Side-chain replacements in an antibody Fv directed at a UPF0033 domain

A proline, lying where a methionine-rich loop runs into a helix, marks the site studied here on a UPF0033 domain-containing protein. The binder is an antibody Fv, with its heavy and light chains each numbered sequentially. All structures and effects on binding are a prediction model's estimates, presumably reasonable ones, and none has been measured.

Target: MAEIKFVSGMRADATEDVVFRMCPMHLMRTEDRMKELEKGQILEVITDYEGSLNDIPEWCRKTGNELIGVDDSGEFFKFYIRKTSD

Starting Fv: VH: EVQLVESGGGVVQPGGSLRLSCAASGFTLSNYFSHWVRQAPGKGLEWVSVITPGLGFTYYADSVKGRFSISRDDSKNSLYLQMNSLRTEDTALYYCAKGNYSSDSDDGSSSLYFDVWGQGTTVTVSS VL: QSVLTQPPSASGTPGQRVTISCSGSSSNIERSSVNWYQQLPGTAPKLLIYSNNKRPSGVPDRFSGSKSGTSASLAISGLQSEDEADYYCAASDRKSGYVFGGGTKLTVL

Predicted structure:
């Protein structure tokens, strides 16, 4: 299992706010928003769902997108995902 | 014609296992959310489990987590529910349901809804 | 107790308008769409309303849904004898996954 890198001060090209969204909505909205990005761009996904620490890394692995890291310093988790596949 | 047909129900003792099947026709199961929903005799509906389109992420109601396992066989266009460590409170009619996801609401909220249901298969857990 | 609260029963006479309430919370109805299902006696449920107020093809326009805050309502106008059924509201819930109301048995008098 790949270790999650914790980060701070990250910038993103787009943000998808899924705070108070429940499974599986958080993944569906992430997938939809990622379709709007170009290869190399970074999506920030903001969620309060702790299960995302398992689901989003697995989603990245299955889709071939890069999980850059997670910022958990604030009230919510912020996942930073680079689009690396079409 | 879009159709879902459940099978595999029966009578088992507490602690036993059953595997339910749901055969889909008229659509490709893996393109949609697939759900199990149950209804105890004389009671209301209770959502049990979901498997997501494509990648097949699975989620469970707390009441069954760790005991039930949803799966999908794309070559057979079929959905399964493996039920282990069954309890008397699992006694119910079990429905298979086709789910859709939508974000077309006027207030920006997302919708997960079940637009096609099977007829159900009965599971009775008793000593 | 159901996460979504519905009255256990409702009644009306043919031609009248009846409403069925659904009370939830910030963990479900406030941020998630409400759906409604009709269950005729001895049959599987059928989708009646999705995305708060939208009707699937084949559902008459005398069925309507609405949502305000943490509450939702199903209205049936021009009540008919075949509307006698159980009605369930449903929504996604941030803790419980997907939740149904306890159901409302509608009797047409």
């Amino acid at each position: 299992m790949a270790e999650i890198k914790f980060v701070s001060g990250m910038r993103a090209d787009a943000t998808e706010d899924v705070v108070f969204r429940m499974c599986p909505m958080h993944l569906m909205r992430t997938e939809d928003r990622m379709k709007e990005l170009e290869k190399g761009q970074i999506l920030e996904v903001i969620t309060d769902y702790e299960g995302s620490l398992n689901d989003i890394p697995e989603w990245c692995r299955k889709t071939g997108n890069e999980l850059i890291g997670v910022d958990d310093s604030g009230e919510f988790f912020k996942f930073y995902i680079r689009k690396t596949s079409d | 014609e879009v159709q879902l047909v459940e099978s595999g129900g029966g009578v088992v003792q507490p602690g036993g296992s059953l595997r339910l099947s749901c055969a889909a026709s008229g659509f490709t199961l893996s393109n949609y959310f697939s759900h199990w929903v149950r209804q105890a005799p004389g009671k209301g509906l209770e959502w049990v489990s979901v498997i997501t389109p494509g990648l097949g992420f699975t989620y469970y109601a707390d009441s069954v987590k760790g005991r039930f396992s949803i799966s999908r066989d794309d070559s057979k266009n079929s959905l399964y529910l493996q039920m282990n460590s069954l309890r008397t409170e699992d006694t119910a009619l079990y429905y298979c349901a086709k789910g859709n996801y939508s974000s077309d609401s006027d207030d920006g909220s997302s919708s997960l809804y079940f637009d096609v249901w099977g007829q159900g298969t009965t599971v009775t857990v008793s000593s | 107790q159901s996460v979504l609260t519905q009255p256990p029963s409702a009644s009306g006479t043919p031609g009248q308008r009846v409403t069925i309430s659904c009370s939830g919370s910030s963990s479900n109805i406030e941020r998630s769409s409400v759906n409604w299902y009709q269950q005729l006696p001895g049959t599987a449920p059928k989708l009646l309303i999705y995305s708060n107020n939208k009707r699937p093809s084949g559902v008459p326009d005398r069925f309507s849904g609405s949502k305000s805050g943490t509450s939702a309502s199903l209205a049936i106008s021009g009540l008919q004898s075949e509307d006698e059924a159980d009605y369930y509201c449903a929504a996604s819930d941030r803790k419980s996954g997907y939740v149904f109301g306890g159901g409302t048995k509608l009797t047409v008098l």

Each mutant carries one replacement and is compared with the parent sequence, meaning the best design up to that point. Binder residues are labelled heavy or light.

The first mutant is heavy Thr52→Tyr, in CDR-H2, where the threonine rests against target Pro24. Predicted affinity decreases sharply. The model finds no reliable placement for the complex, which suggests that there is too little room for an aromatic ring beside the proline.

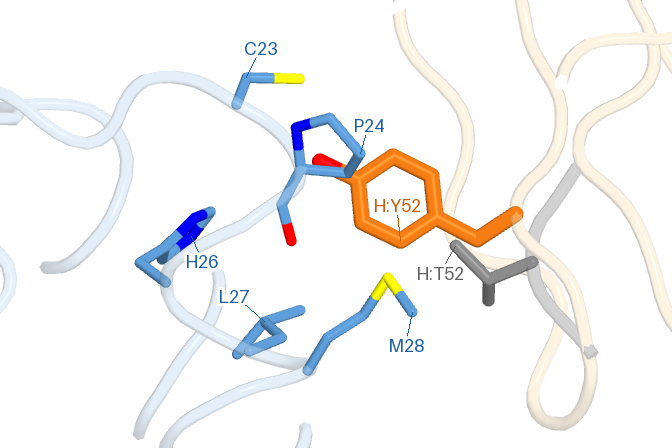
Heavy Thr52→Tyr near target Pro24, Leu27 and Met28, with the old side chain in gray, the new one in orange and target residues in blue. Throughout, dashed lines are the polar contacts of just the one model drawn; the discussion ignores those that don't recur across predictions.

Light Ser92→Ile, in CDR-L3, replaces a serine that contacts target Met22. Predicted binding is essentially unchanged. The isoleucine meets target Met25 instead, apparently trading one methionine contact for another of similar value.

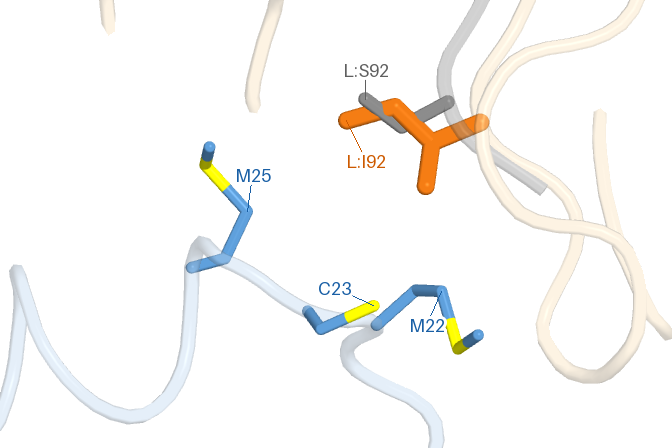
Light Ser92→Ile with target Met22, Cys23 and Met25.

Heavy Thr52→Gln puts a longer, flexible side chain in place of the threonine against target Pro24. The modelled interaction gets weaker. Glutamine still reaches the proline, so a missing contact is not the explanation. Together with the tyrosine result, this points to a preference for a compact residue.

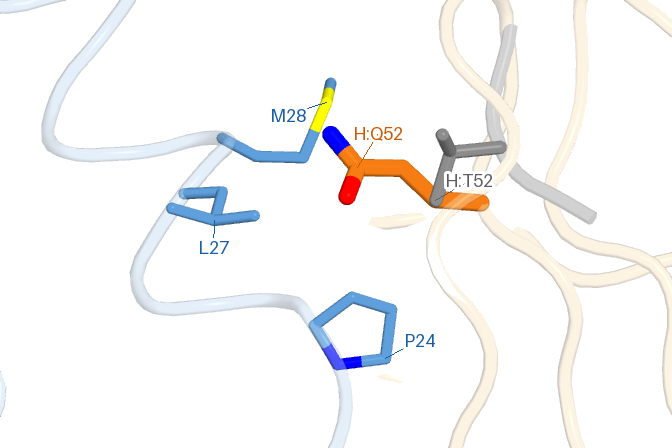
Heavy Thr52→Gln with target Pro24, Leu27 and Met28.

In CDR-L1, light Ser32→Lys alters a residue that only grazes target Met22. This mutant is predicted to bind far more weakly. Its position on the target is uncertain, but a long cationic side chain may crowd the loop or be repelled by target Arg21.

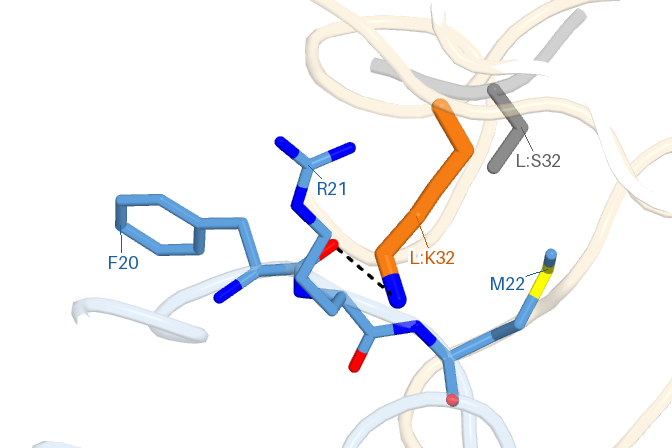
Light Ser32→Lys with target Phe20, Arg21 and Met22.

Heavy Tyr59→Val removes a CDR-H2 ring that lies against target Cys23, Pro24 and Asp55 and hydrogen-bonds to the aspartate. Predicted binding is weaker. No dependable model of the complex emerges, although valine clearly lacks both the reach and the hydroxyl of tyrosine.

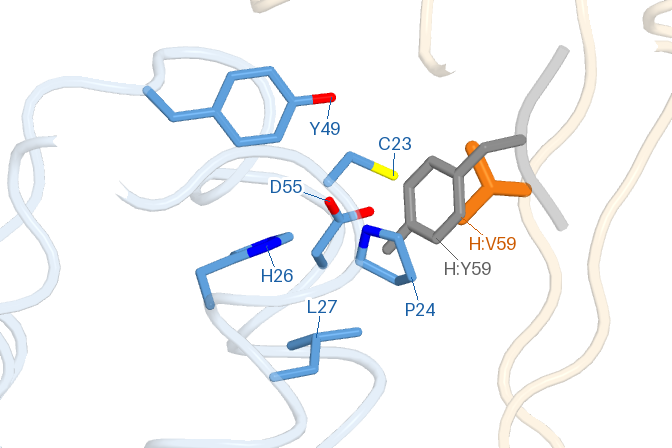
Heavy Tyr59→Val with target Cys23, Pro24 and Asp55.

Heavy Tyr101→Trp enlarges the CDR-H3 aromatic that covers target Met25. Predicted affinity stays about level. Tryptophan covers the same methionine, so either ring seems adequate.

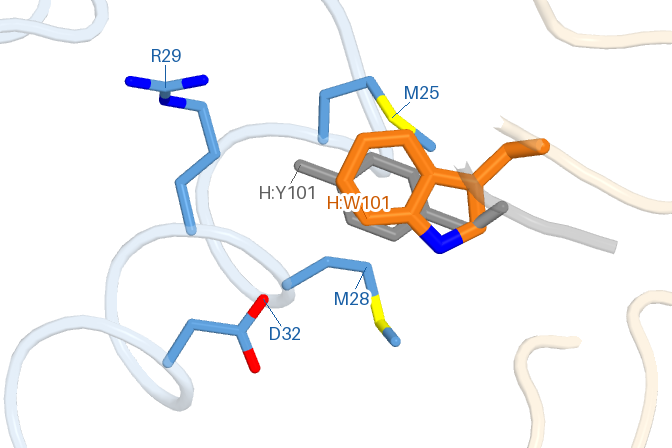
Heavy Tyr101→Trp with target Met25, Met28 and Arg29.

Also in CDR-H3, heavy Ser103→Asp changes a serine that has no consistent contact with the target. Predicted affinity increases, and this mutant becomes the parent sequence. The aspartate forms a salt bridge with target Arg29, and light Ser32 settles against target Met22. The gain probably comes from giving a previously idle position a charge that complements a nearby arginine.

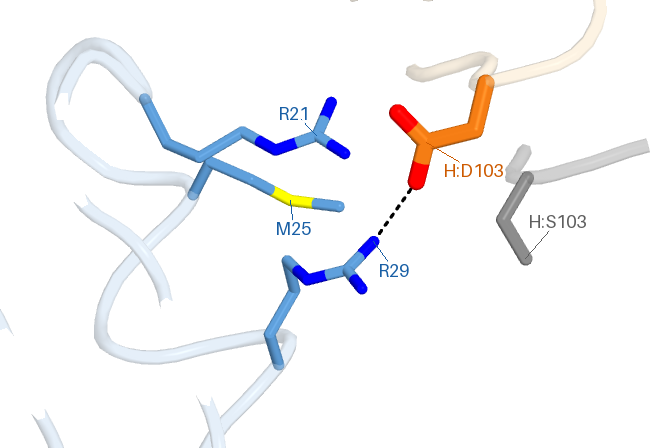
Heavy Ser103→Asp with target Arg21, Met25 and Arg29.

Heavy Gly56→Asp introduces an acid at a CDR-H2 position that just brushes target Lys62. The modelled interaction is about as strong as before, and the glycine is retained. The aspartate remains at the fringe of the lysine and forms no salt bridge. Contacts appear elsewhere, from heavy Tyr101 to target Met28 and from heavy Ser110 and Leu112 to target Met25, without evident benefit.

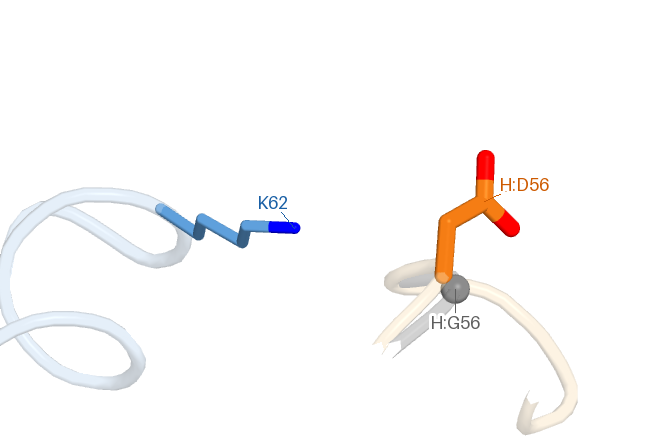
Heavy Gly56→Asp with target Lys62.

Heavy Phe57→Lys replaces the neighboring ring, which lies against target Leu27, Asp55, Glu58, Trp59 and Lys62. Predicted binding is much weaker. The model cannot place the Fv with confidence. Despite the nearby acids, this patch likely needs a broad nonpolar face against the leucine, the tryptophan and the aliphatic parts of the charged side chains.

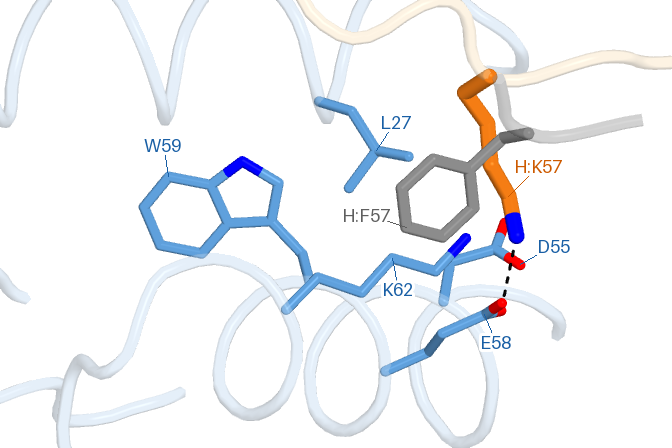
Heavy Phe57→Lys with target Leu27, Asp55, Glu58, Trp59 and Lys62.

Heavy Gly108→Arg adds a side chain to a CDR-H3 residue whose backbone hydrogen-bonds to target Arg21. The mutant is predicted to bind more tightly and is carried forward, with heavy Asp103, as the parent sequence. The new arginine keeps the backbone bond and forms a salt bridge with target Asp17. That pairing appears to outweigh both the closeness of the like-charged target Arg21 and the loss of a hydrogen bond to it from heavy Ser110.

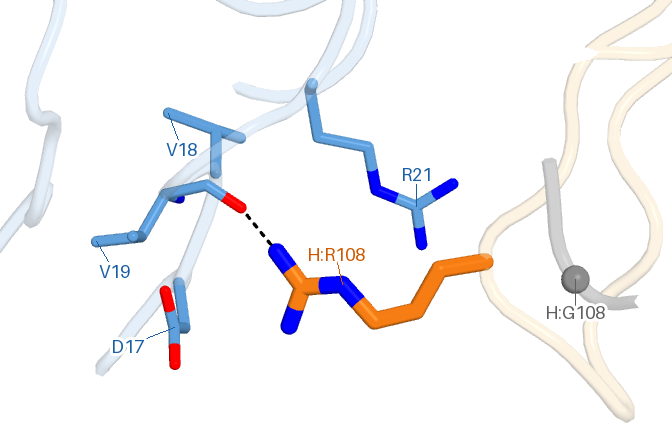
Heavy Gly108→Arg with target Asp17, Val19 and Arg21.

Light Arg94→Lys exchanges basic residues in CDR-L3, where the arginine leans on target Met22 and forms a salt bridge with target Asp48. Predicted affinity changes little, and the arginine stays. Lysine preserves the salt bridge but not the methionine contact, suggesting that charge is the more important feature.

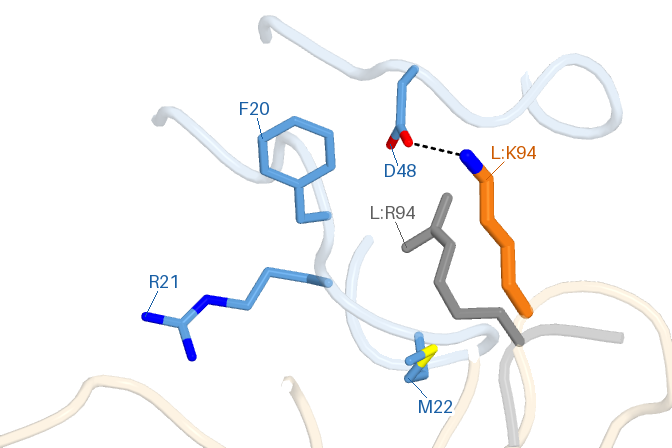
Light Arg94→Lys with target Met22 and Asp48.

Light Arg31→Ser shortens a CDR-L1 side chain that lies against target Phe20. The modelled interaction weakens. Serine hardly reaches the ring, and recovery of the hydrogen bond from heavy Ser110 to target Arg21 does not compensate. The arginine's long chain and flat guanidinium group probably make a useful cover for the phenylalanine.

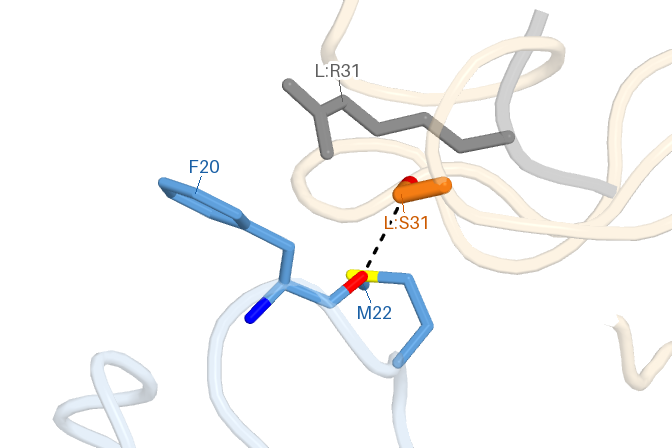
Light Arg31→Ser with target Phe20 and Met22.

Heavy Leu55→Phe acts on a CDR-H2 leucine that both rests against target Lys62 and hydrogen-bonds to it through the backbone. Predicted affinity decreases. The phenylalanine spreads over target Glu31, Lys62 and Thr63, but the hydrogen bond is lost. The ring may fit this edge of the site poorly even though it touches more of it.

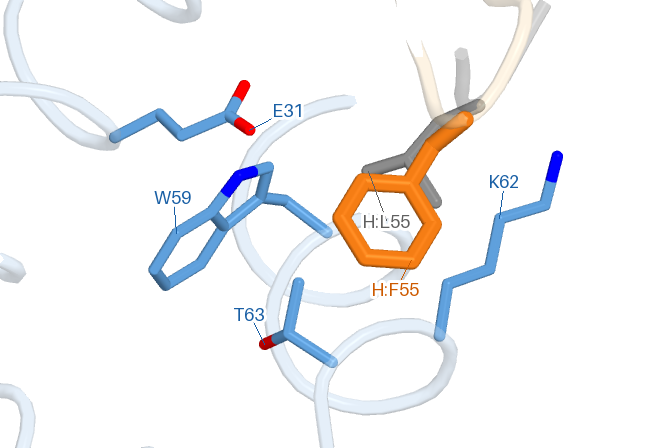
Heavy Leu55→Phe with target Glu31, Lys62 and Thr63.

Heavy Tyr59→Val is next made in the current parent sequence, where the tyrosine contacts target Cys23 and Pro24 and hydrogen-bonds to target Asp55. Once again the mutant is predicted to bind more weakly. This time the contacts are interpretable, and valine touches only the cysteine. Heavy Phe33 also loses target Pro24 and heavy Leu55 loses its backbone bond to target Lys62, while heavy Leu112 picks up target Met25. The tyrosine thus seems to help seat the surrounding residues as well.

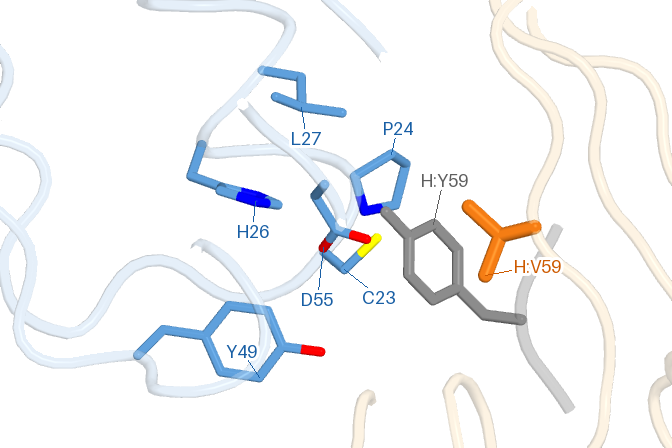
Heavy Tyr59→Val with target Cys23, Pro24 and Asp55.

Light Arg94→Ile substitutes a hydrocarbon side chain for the arginine that engages target Met22 and Asp48. Predicted binding is weaker. Isoleucine keeps the methionine contact and gives up the salt bridge, the reverse of lysine. Although light Arg31 now pairs with target Asp48, the comparison suggests that the positive charge is best supplied from light position 94.

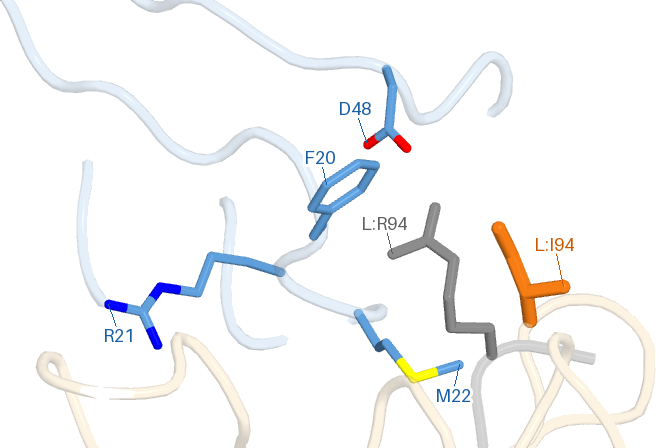
Light Arg94→Ile with target Met22 and Asp48.

Heavy Leu55→His places a small polar ring where leucine makes its side-chain contact and backbone bond with target Lys62. The modelled interaction gets weaker. The backbone bond survives and heavy Arg108 gains a hydrogen bond to the backbone of target Asp17, but the histidine side chain lies against target Thr63 instead of the lysine. Since both rings shift toward the threonine and both fare worse, leucine's aliphatic shape is probably the better match.

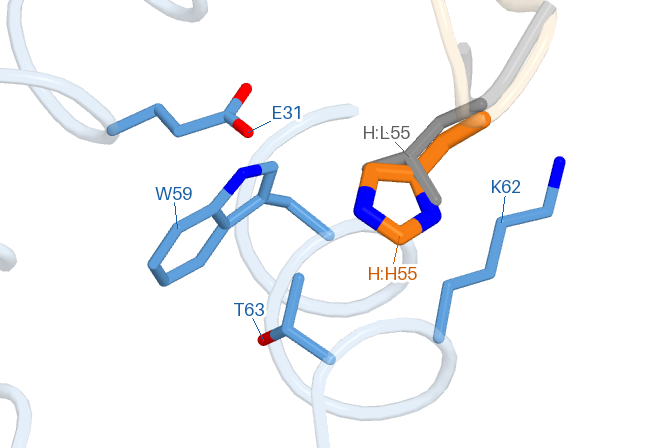
Heavy Leu55→His with target Lys62 and Thr63.

Heavy Tyr59→Trp puts a larger aromatic in place of the tyrosine that contacts target Cys23 and Pro24 and hydrogen-bonds to target Asp55. Predicted affinity decreases. Tryptophan touches all of these and target Leu27, but makes no hydrogen bond to the aspartate. Heavy Leu55 loses its backbone bond to target Lys62, heavy Phe57 loses target Asp55, and light Ser92 loses target Met22. As with valine, the likely cost is the missing hydroxyl together with disturbed neighbors.

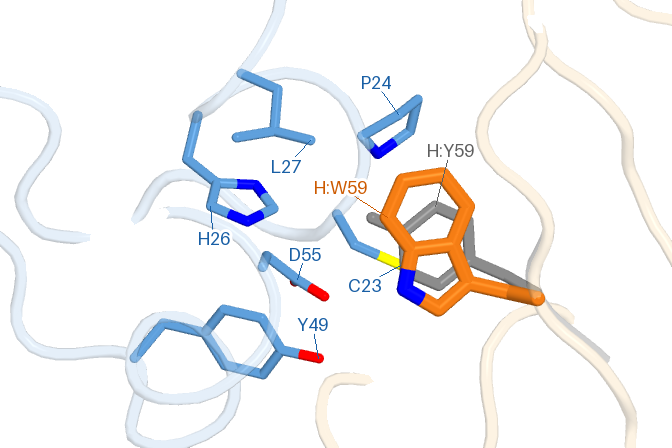
Heavy Tyr59→Trp with target Cys23, Pro24, Leu27 and Asp55.

Light Ser92→Gln lengthens the polar CDR-L3 residue that contacts target Met22. Predicted binding is stronger, and the replacement is kept. Glutamine maintains the methionine contact and adds a hydrogen bond to the backbone of target Cys23. Isoleucine cannot form such a bond with its side chain and brought no gain in an earlier parent sequence, so the amide is the probable source of the improvement.

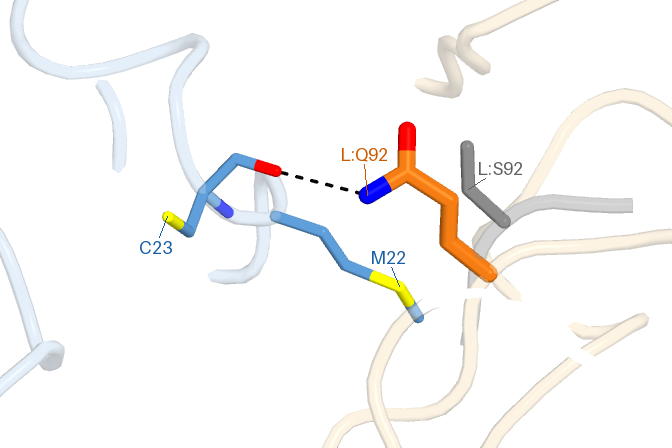
Light Ser92→Gln with target Met22 and Cys23.

The best design overall combines heavy Ser103→Asp, heavy Gly108→Arg and light Ser92→Gln. It is predicted to bind far more tightly than the starting Fv, and its interface is modelled with confidence. In this complex, heavy Asp103 pairs with both target Arg21 and Arg29, and heavy Arg108 also hydrogen-bonds to the backbone of target Val19.

Final Fv: VH: EVQLVESGGGVVQPGGSLRLSCAASGFTLSNYFSHWVRQAPGKGLEWVSVITPGLGFTYYADSVKGRFSISRDDSKNSLYLQMNSLRTEDTALYYCAKGNYSDDSDDRSSSLYFDVWGQGTTVTVSS VL: QSVLTQPPSASGTPGQRVTISCSGSSSNIERSSVNWYQQLPGTAPKLLIYSNNKRPSGVPDRFSGSKSGTSASLAISGLQSEDEADYYCAAQDRKSGYVFGGGTKLTVL

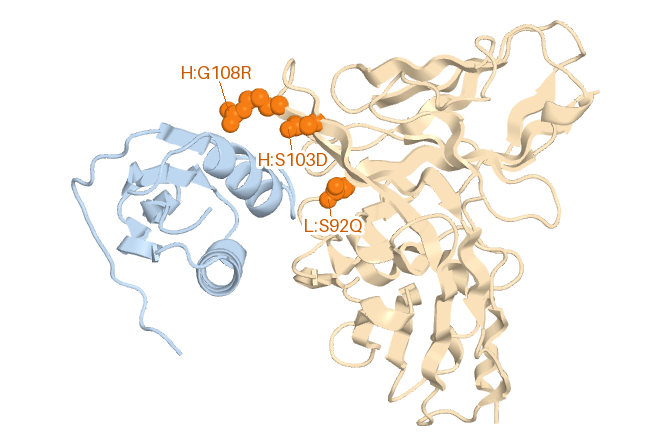
The final complex, with the target in pale blue, the Fv in pale orange and side chains that differ from the start as orange spheres.

For this target, the predictions favor a closely fitted core around Pro24 and the adjoining helices. It consists of a compact threonine at heavy 52, leucine at heavy 55 against target Lys62, phenylalanine at heavy 57 over target Leu27 and Trp59, and tyrosine at heavy 59 to bond with target Asp55. Heavy Phe33, which was not varied, contacts target Pro24 and Met28, and either tyrosine or tryptophan at heavy 101 serves for target Met25.

Around this core, the predictions favor polar side chains that reach a specific partner: an acid at heavy 103 for target Arg21 and Arg29, arginine at heavy 108 for target Asp17, arginine or lysine at light 94 for target Asp48, and glutamine at light 92 for the backbone of target Cys23. Light Arg31 is worth keeping against target Phe20. The changes to avoid, by the same predictions, are larger residues at heavy 52, rings at heavy 55, loss of the tyrosine at heavy 59, lysine at heavy 57 or light 32, a short side chain at light 31, and loss of the charge at light 94.